Picture an aspartate on a helix, its negative charge right next door to an arginine. It belongs to our target, 3-oxoadipate enol-lactonase 2 from Pseudomonadota, and it lies at a site made of helices, loops and strands. Our binder is a nanobody. Every structure and every binding effect I describe is computed, and nothing has been measured.

Here is the target: MTTSMSAYRIGQGPALLLLHGIGSSRTGWDHQISRLKNSFTCIAPDLPGYGDSPDPAEPGLGAIVRGLAAVLDGRSAHVIGVSFGALAALAIARTYPSLVKSLVLADATLGKARERDSDRERWLMHRRALAGNLASRSLERAGEIAAPGAPVGVIEEIAAHMRRARPAGYLAVAQAIFETDAVPWLDRIVQPALIICGDQDSVTGLGVSEALAKHLPRAKLVEVAGAGHAPHIERPDRFAHAVQEFLNELSRTDGAAVTAD

And here is the starting nanobody: QVQLQESGGGLVQAGGSLRLSCAASGTISSIYRMGWYRQAPGKERELVASITDDGSTDYADSVKGRFTISRDNAKNTVYLQMNSLKPEDTAVYYCAVVVRGGDGVRIYESYWGQGTQVTVSS

Predicted complex (target, then binder):
């Protein structure tokens, strides 16, 4: 197992592992890190094939999950993921439950393995076409990610994070989404979970977040008004507040394990 | 607000049987899923069995064939019949339910009981 992923490690306190989606990079977490680093150690890796991380050496979600566990280096964390990052968070909780204190699952995907074959194949073909054109199509794709009417600066920021993806990484994540069905995992994932969804997310939508709330045994769902598929960028104060409120509530219900001692 | 009360735990010799029950009370529109989870000392909490409102069930591999989950929708109560008990079944058993909530995107809410101890002596 290699720990070759490049990662931010910023702040002090309990660990937060911050996982980006298919069309982003660790820099998509900059707004959240700035808000959370005084209370938490923020760990934000670039997935293989993204940003400063080398291209994937091994295919599959399992390889990604093993690499993320290695980034934690035996430390347990609250795991926060957006889109594919939420799927990876669920997979870590399934595979390494003792490493995961809690989950924050934003605008999640549960994978595409149970969709109709024709729909799945068309989606994968579209992802393959995008992988070769990420730089030239980043602004258009960022507009699809953000809520309708999002400010130009927000769209430009999302596009900048996306341009840190390389074709090999983008395709590896697309294939992992294509092959995965996380629904059967959910009633076995007992860590407390916060589910976040932008109410204008047209990429994965509220239906996936409702499915998470339906199946996870210890979860609550929070909607972010006016946000699309990237609420951590589009509504950074609201996102950080929801995360902080959730983690503070866990400290109170789990006794003093997180705080005074 | 939903409250859960487990009952039926206790001490039993290996090979014996226990029946757990969990009654849900409070303001409840409908309960989608009811289930039993357990946590042994020093171990992670794990699924034992779950049952949905249409009767679909799921069981942990370690209890298949020995445990049976059932529910009484009129009483908002879930049961776990535990047969052929083993010392490895010793744990605190927790009832958990997922209810259909109010308006908006919060259409499901989860609740947990305080737990009931099951001890299986060898």
């Amino acid at each position: 197992m290699t720990t070759s992923m490049s990662a931010y490690r910023i702040g002090q306190g309990p660990a937060l592992l911050l996982l980006h989606g298919i069309g982003s990079s660790r820099t998509g977490w900059d707004h959240q890190i700035s808000r959370l680093k005084n209370s938490f150690t923020c760990i934000a890796p670039d997935l293989p094939g993204y940003g400063d991380s080398p291209d994937p050496a091994e295919p599959g979600l399992g390889a990604i999950v093993r690499g993320l566990a290695a980034v934690l280096d035996g430390r347990s964390a609250h795991v926060i993921g957006v889109s594919f990052g939420a799927l990876a968070a669920l997979a870590i909780a399934r595979t390494y439950p003792s490493l995961v204190k809690s989950l924050v699952l934003a605008d999640a995907t549960l994978g595409k393995a149970r969709e109709r074959d024709s729909d799945r194949e068309r989606w994968l073909m579209h992802r393959r076409a995008l992988a070769g054109n990420l730089a030239s199509r980043s602004l258009e794709r960022a507009g699809e990610i953000a809520a309708p009417g999002a400010p130009v600066g927000v769209i430009e920021e999302i596009a900048a994070h996306m341009r840190r993806a390389r074709p090999a990484g983008y395709l590896a994540v697309a294939q992992a989404i294509f092959e995965t069905d996380a629904v059967p995992w959910l009633d076995r994932i007992v860590q407390p979970a916060l589910i976040i969804c932008g109410d204008q997310d047209s990429v994965t939508g509220l239906g996936v977040s409702e499915a998470l709330a339906k199946h996870l045994p210890r979860a609550k769902l929070v909607e972010v008004a006016g946000a699309g598929h990237a609420p951590h960028i589009e509504r950074p104060d609201r996102f950080a507040h929801a995360v902080q409120e959730f983690l503070n509530e866990l400290s109170r219900t789990d006794g003093a394990a997180v705080t005074a001692d | 607000q939903v409250q859960l009360q487990e009952s039926g735990g206790g001490l039993v010799q290996a090979g014996g049987s226990l029946r757990l029950s969990c009654a849900a009370s409070g303001t409840i529109s409908s309960i989608y899923r009811m289930g039993w989870y357990r946590q042994a000392p020093g171990k992670e909490r794990e699924l034992v069995a779950s049952i949905t409102d249409d009767g679909s069930t799921d069981y942990a591999d370690s209890v298949k064939g020995r445990f049976t989950i059932s529910r009484d929708n009129a009483k908002n109560t879930v049961y776990l019949q535990m047969n052929s008990l083993k010392p490895e079944d010793t744990a605190v058993y927790y009832c958990a339910v997922v209810v259909r909530g109010g308006d908006g995107v919060r259409i499901y809410e989860s609740y947990w009981g305080q737990g009931t101890q099951v001890t299986v002596s060898s």

Numbering runs sequentially along each chain, with no antibody scheme. Each variant is made from the best design so far, which I call the baseline.

We begin in the binder's CDR3 with Y108N. The tyrosine rests against the target's A213 and K214. The interaction made by this variant is predicted to lose a great deal of strength against the baseline. No reliable pose emerges, so we have no new contacts to inspect, but a small polar amide probably cannot cover the helix as a ring does. We keep the tyrosine.

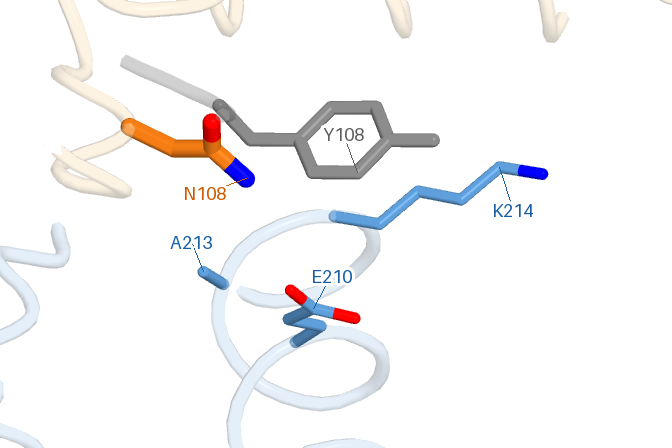
Y108N beside the target's E210, A213 and K214, with the old side chain in gray, the new one in orange and target residues in blue. In every panel, a dashed line is a polar contact in that particular model; the text follows the consensus of the predictions, so the two can differ.

Over in CDR1, Y32K replaces a tyrosine that leans on the target's K214. The predicted interaction between the target and this variant benefits. The lysine still touches K214, and contacts appear elsewhere: the binder's R33 and L47 settle against the target's D187, and its T52 against K214. One lysine beside another hardly explains a gain, so the cause may be a small shift in how the nanobody sits. Y32K joins the baseline.

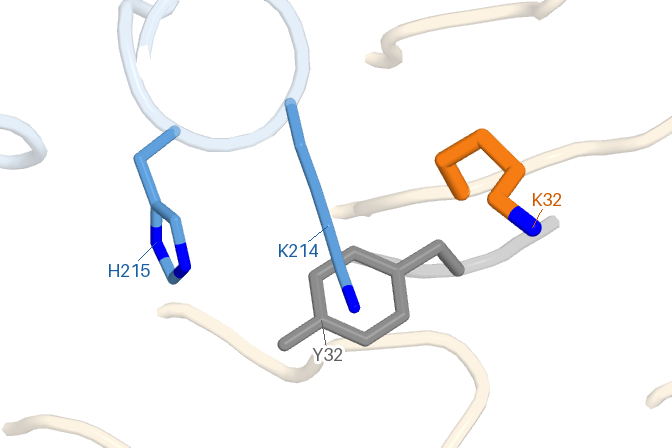
Y32K with the target's K214 and H215.

Now consider D58T, in CDR2. This aspartate forms a salt bridge with the target's R188, but it also sits close to the like charge of the target's D187. The prediction is a large regression from the baseline. The binder can no longer be placed with confidence. I infer that the attraction to R188 outweighs any repulsion from D187, and D58 stays.

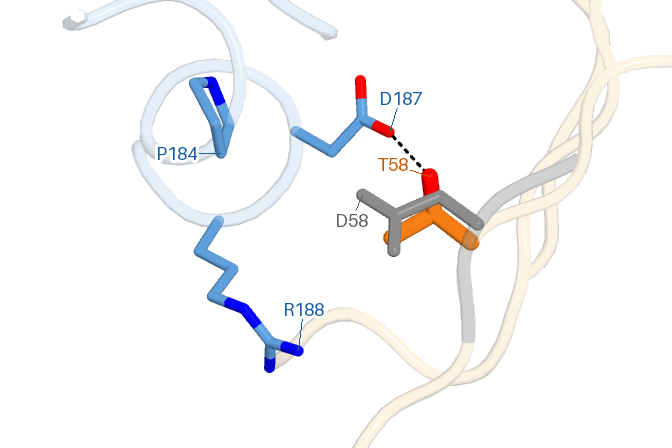
D58T near the target's P184, D187 and R188.

V98K changes a CDR3 valine that lies against the target's K214. The modelled interaction is far weaker than the baseline's, and there is no dependable pose. A compact hydrocarbon suits the carbon stretch of a lysine side chain, whereas a long, positive residue here probably brings crowding and repulsion. We leave the valine in place.

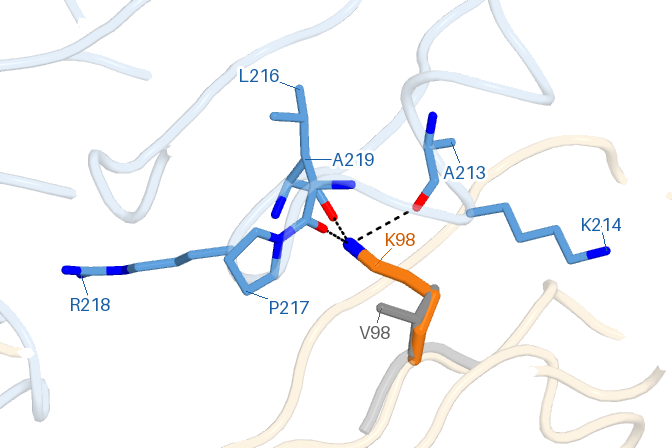
V98K facing the target's A213, K214 and L216 through A219.

With Y108F we remove just the hydroxyl from the CDR3 tyrosine, which in this baseline touches the target's E210, A213, K214 and L221. The computed interaction with the target suffers. Yet the phenylalanine keeps all four neighbors and adds a backbone hydrogen bond with L221, while the binder's S110 gains one with the target's A219. These contacts do not explain the loss. The mutation is dropped.

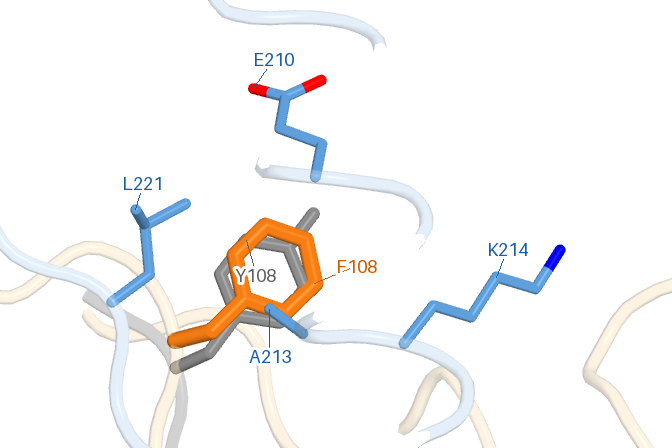
Y108F among the target's E210, A213, K214 and L221.

Back in CDR2, T52K replaces a threonine that sits against the target's K214. For predicted binding, this is a long step down from the baseline. The lysine reaches the target's H215 and makes a salt bridge with D187. Meanwhile, the binder's R33 loses its packing against D187, and its S110 loses a hydrogen bond to the backbone of the target's P217. The new bridge seems to cost more in disturbed contacts than it earns, so T52 remains.

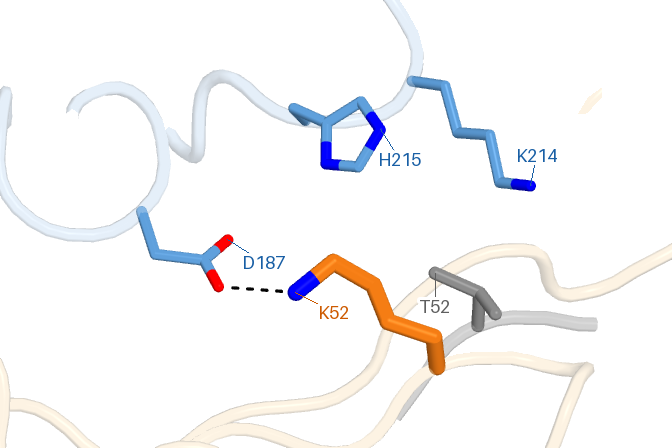
T52K with the target's D187, K214 and H215.

What about Y108W? It puts a larger ring where the CDR3 tyrosine meets the target's E210, A213, K214 and L221. This variant's interaction is expected to lose much of the baseline's strength. It yields no trustworthy pose. Since asparagine and phenylalanine also fall short, the site seems to ask for tyrosine's particular shape and polarity. The baseline is unchanged.

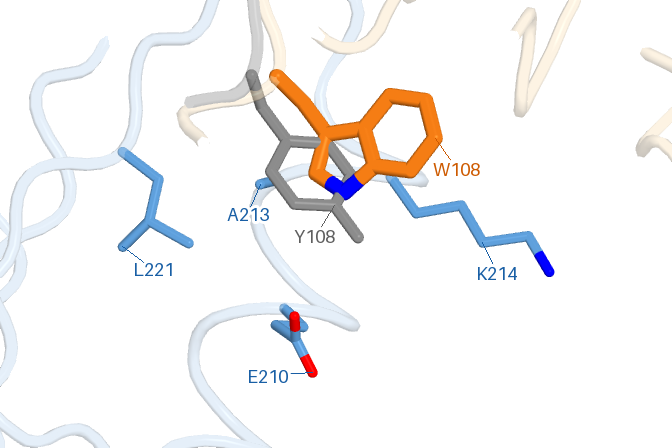
Y108W laid onto the earlier design's pose, beside the target's E210, A213, K214 and L221.

S50K changes a CDR2 serine that hydrogen bonds to the target's D187. In the prediction, the interaction between target and variant is worse off. The lysine does lie against D187 and form a salt bridge, so the contacts alone give no clear reason. Perhaps a long, charged side chain is costly to confine where the binder's R33 already pairs with that aspartate. We keep the serine.

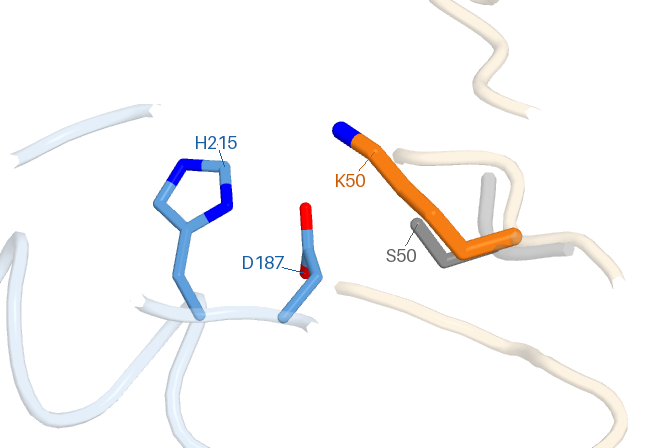
S50K next to the target's D187 and H215.

In CDR3, R106Y replaces an arginine that touches the target's L206. The computed result is an improvement on the baseline. The tyrosine lies along the target's strand at K220, L221 and V222. Its neighbor in the binder, I107, now makes a backbone-to-backbone hydrogen bond with L221 and nestles against L221 and E223. The ring probably helps CDR3 line up with that strand, so one mutation puts two residues to work there. We carry R106Y forward alongside Y32K.

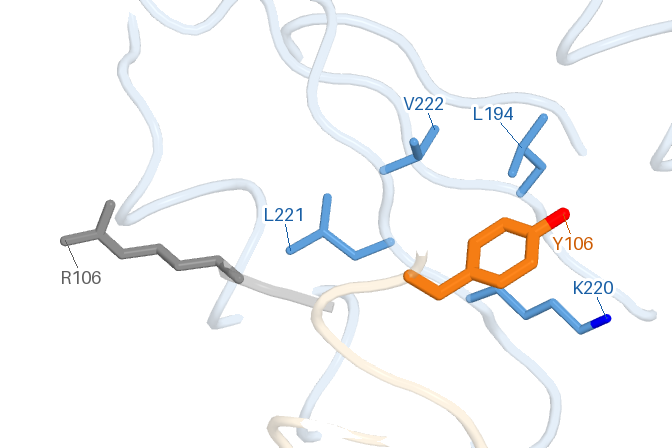
R106Y with the old binder laid onto the new pose, near the target's L194, K220, L221 and V222.

S50G takes away the CDR2 serine's side chain, the one that hydrogen bonds to the target's D187. The predicted interaction weakens sharply against the new baseline, and the binder's placement becomes uncertain. Glycine has no hydroxyl to offer the aspartate, and it may loosen the local backbone too. We set this variant aside.

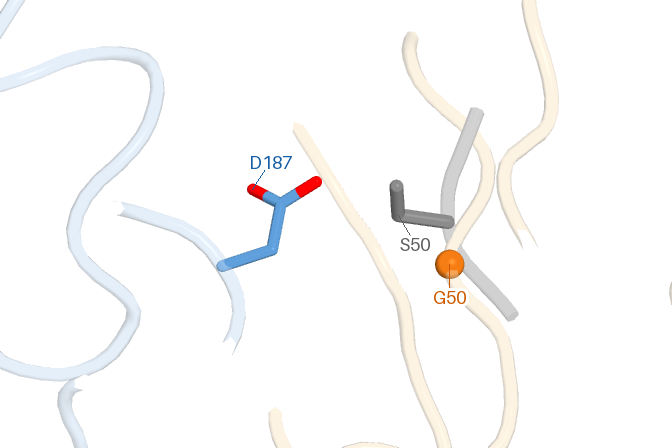
S50G opposite the target's D187.

Next is Y108D. The CDR3 tyrosine still covers the target's E210, A213, K214 and L221, and now also shares a backbone hydrogen bond with L221. The modelled interaction with the target suffers badly. No convincing pose is found. An aspartate could in principle pair with K214, but it gives up the ring's broad surface and may be repelled by E210. Y108 stays.

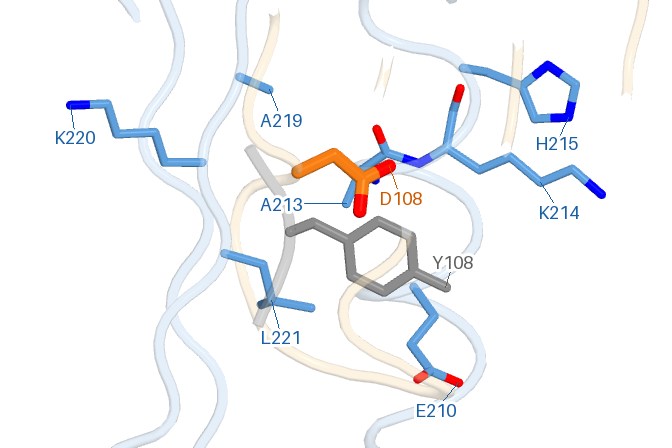
Y108D laid onto the earlier design's pose, with target residues including E210, A213, K214 and L221.

S50N offers an amide in place of the CDR2 hydroxyl that bonds to the target's D187. Binding is predicted to fall far below the baseline. The asparagine only grazes D187, the binder's V98 loses contact with the target's K214, and its S110 loses the hydrogen bond to the target's P217 backbone. Taken with lysine and glycine, this suggests that the position needs a hydrogen bond donor of just serine's reach. We retain S50.

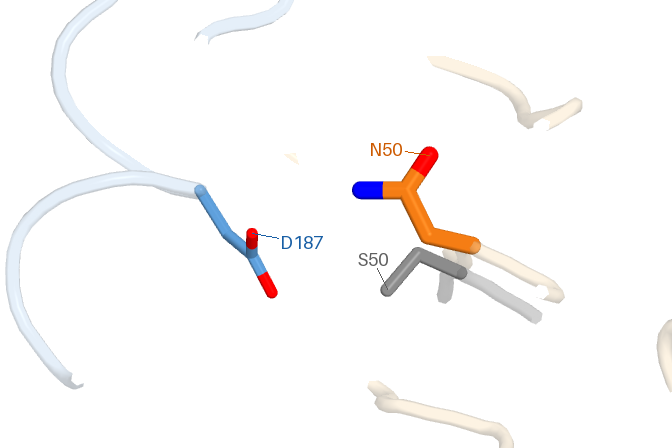
S50N alongside the target's D187.

Y108F now comes up on the baseline that carries R106Y. The tyrosine it replaces touches the target's E210, A213, K214 and L221, with that backbone bond to L221. The variant's computed interaction loses a great deal of strength, and this time there is no reliable pose. The same mutation is thus unfavorable in two backgrounds, to different degrees. The hydroxyl appears to matter, although no specific bond tells us why, and we keep it.

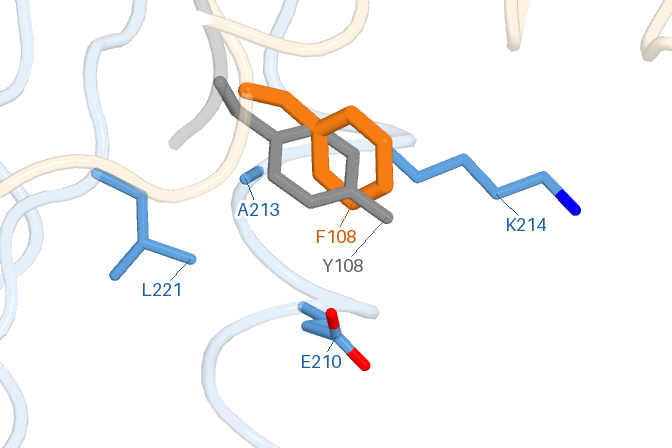
Y108F laid onto the earlier design's pose, against the target's E210, A213, K214 and L221.

Y59L changes a CDR2 tyrosine that, in this baseline, just brushes the target's R188. The predicted interaction between target and variant is essentially unaffected. The leucine's backbone hydrogen bonds to R188, and the binder's K32 and R33 pick up contacts with the target's K214. A backbone bond needs no particular side chain, which may be why the swap is tolerated. With no clear gain, the baseline stands.

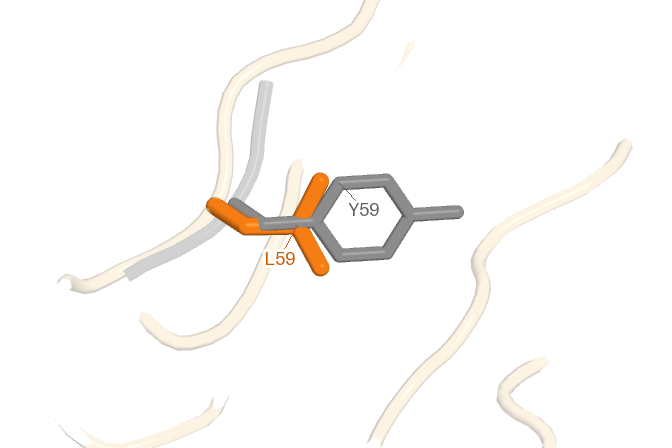
Y59L, with no target residue close enough to be drawn.

Then we have I107T, in CDR3. The isoleucine pairs its backbone with the target's L221 and presses against L221 and E223. The calculation shows a regression from the baseline. Threonine preserves the backbone bond but loses both packing contacts. Both side chains are beta-branched and suit a strand, so the difference probably lies in isoleucine's larger nonpolar surface. I107 is kept.

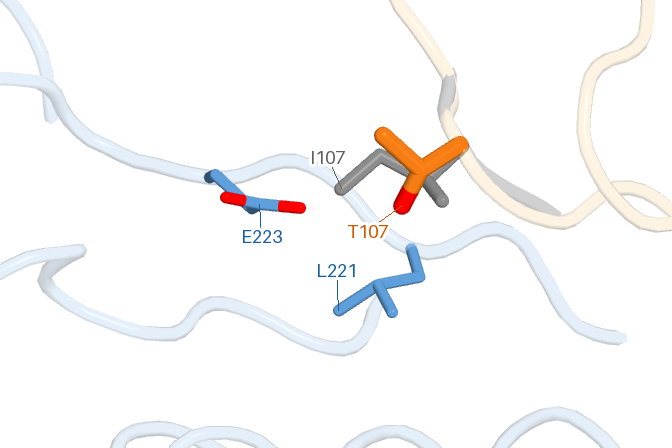
I107T with the target's L221 and E223.

S110L replaces a CDR3 serine that hydrogen bonds to the target's backbone at P217 and A219, touches R218, and pairs its own backbone with A219. The interaction is predicted to be far weaker than the baseline's, with no well-defined pose. Leucine's side chain cannot make hydrogen bonds, and its bulk probably prevents so close an approach to the target's loop. The serine stays.

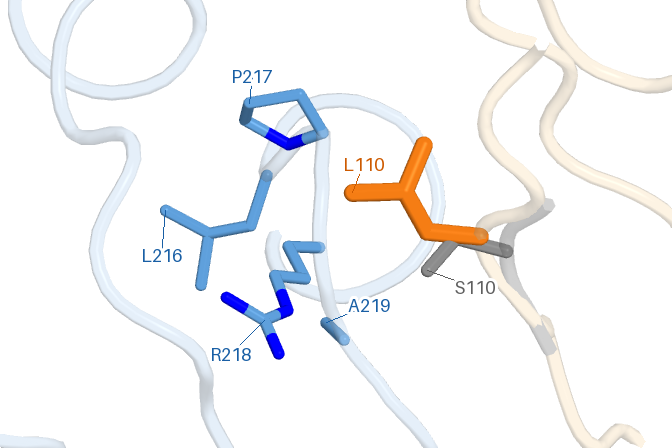
S110L laid onto the earlier design's pose, beside the target's L216, P217, R218 and A219.

The best design overall therefore carries Y32K and R106Y. It is predicted to bind far better than the starting nanobody, and its interface is modelled with confidence.

Here is its sequence: QVQLQESGGGLVQAGGSLRLSCAASGTISSIKRMGWYRQAPGKERELVASITDDGSTDYADSVKGRFTISRDNAKNTVYLQMNSLKPEDTAVYYCAVVVRGGDGVYIYESYWGQGTQVTVSS

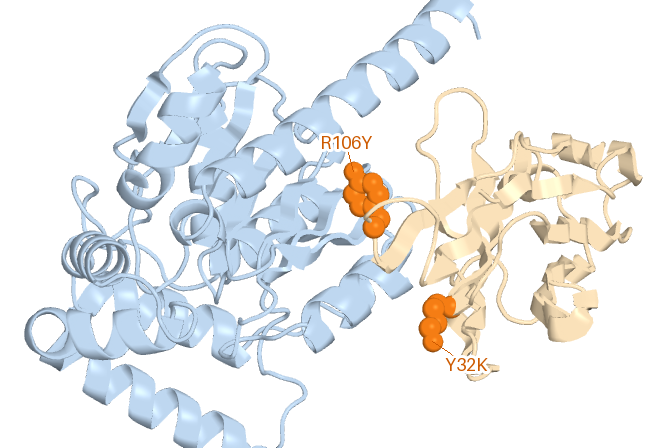
The whole final complex, with the target in pale blue, the binder in pale orange and the side chains changed by Y32K and R106Y as orange spheres.

So what does this target want from a binder? Around its D187 and R188, the predictions favor closely fitted polar partners: the binder's R33 and small S50 for the aspartate, and an acidic D58 for the arginine. Around the target's K214, they favor compact side chains at binder positions 52 and 98 and a tyrosine at 108, with salt bridges from the binder's D53 to K214 and from its R100 to E210. Lysine is preferred to tyrosine at binder position 32, though it makes no direct contact in the final model.

Along the target's loop and strand, from P217 to E223, the predictions favor a CDR3 that pairs backbone with backbone, supported by an aromatic Y106, a nonpolar I107 and a small, hydrogen-bonding S110. The binder's framework residues Y37 and W112 also bond to the target's backbone and touch P217, though no variant tests them. What the predictions advise against is putting lysine at binder positions 50, 52 or 98, removing the charge at 58, trimming 107 to threonine, or giving up the serines at 50 and 110 or the tyrosine at 108, even where the replacement promises a new contact.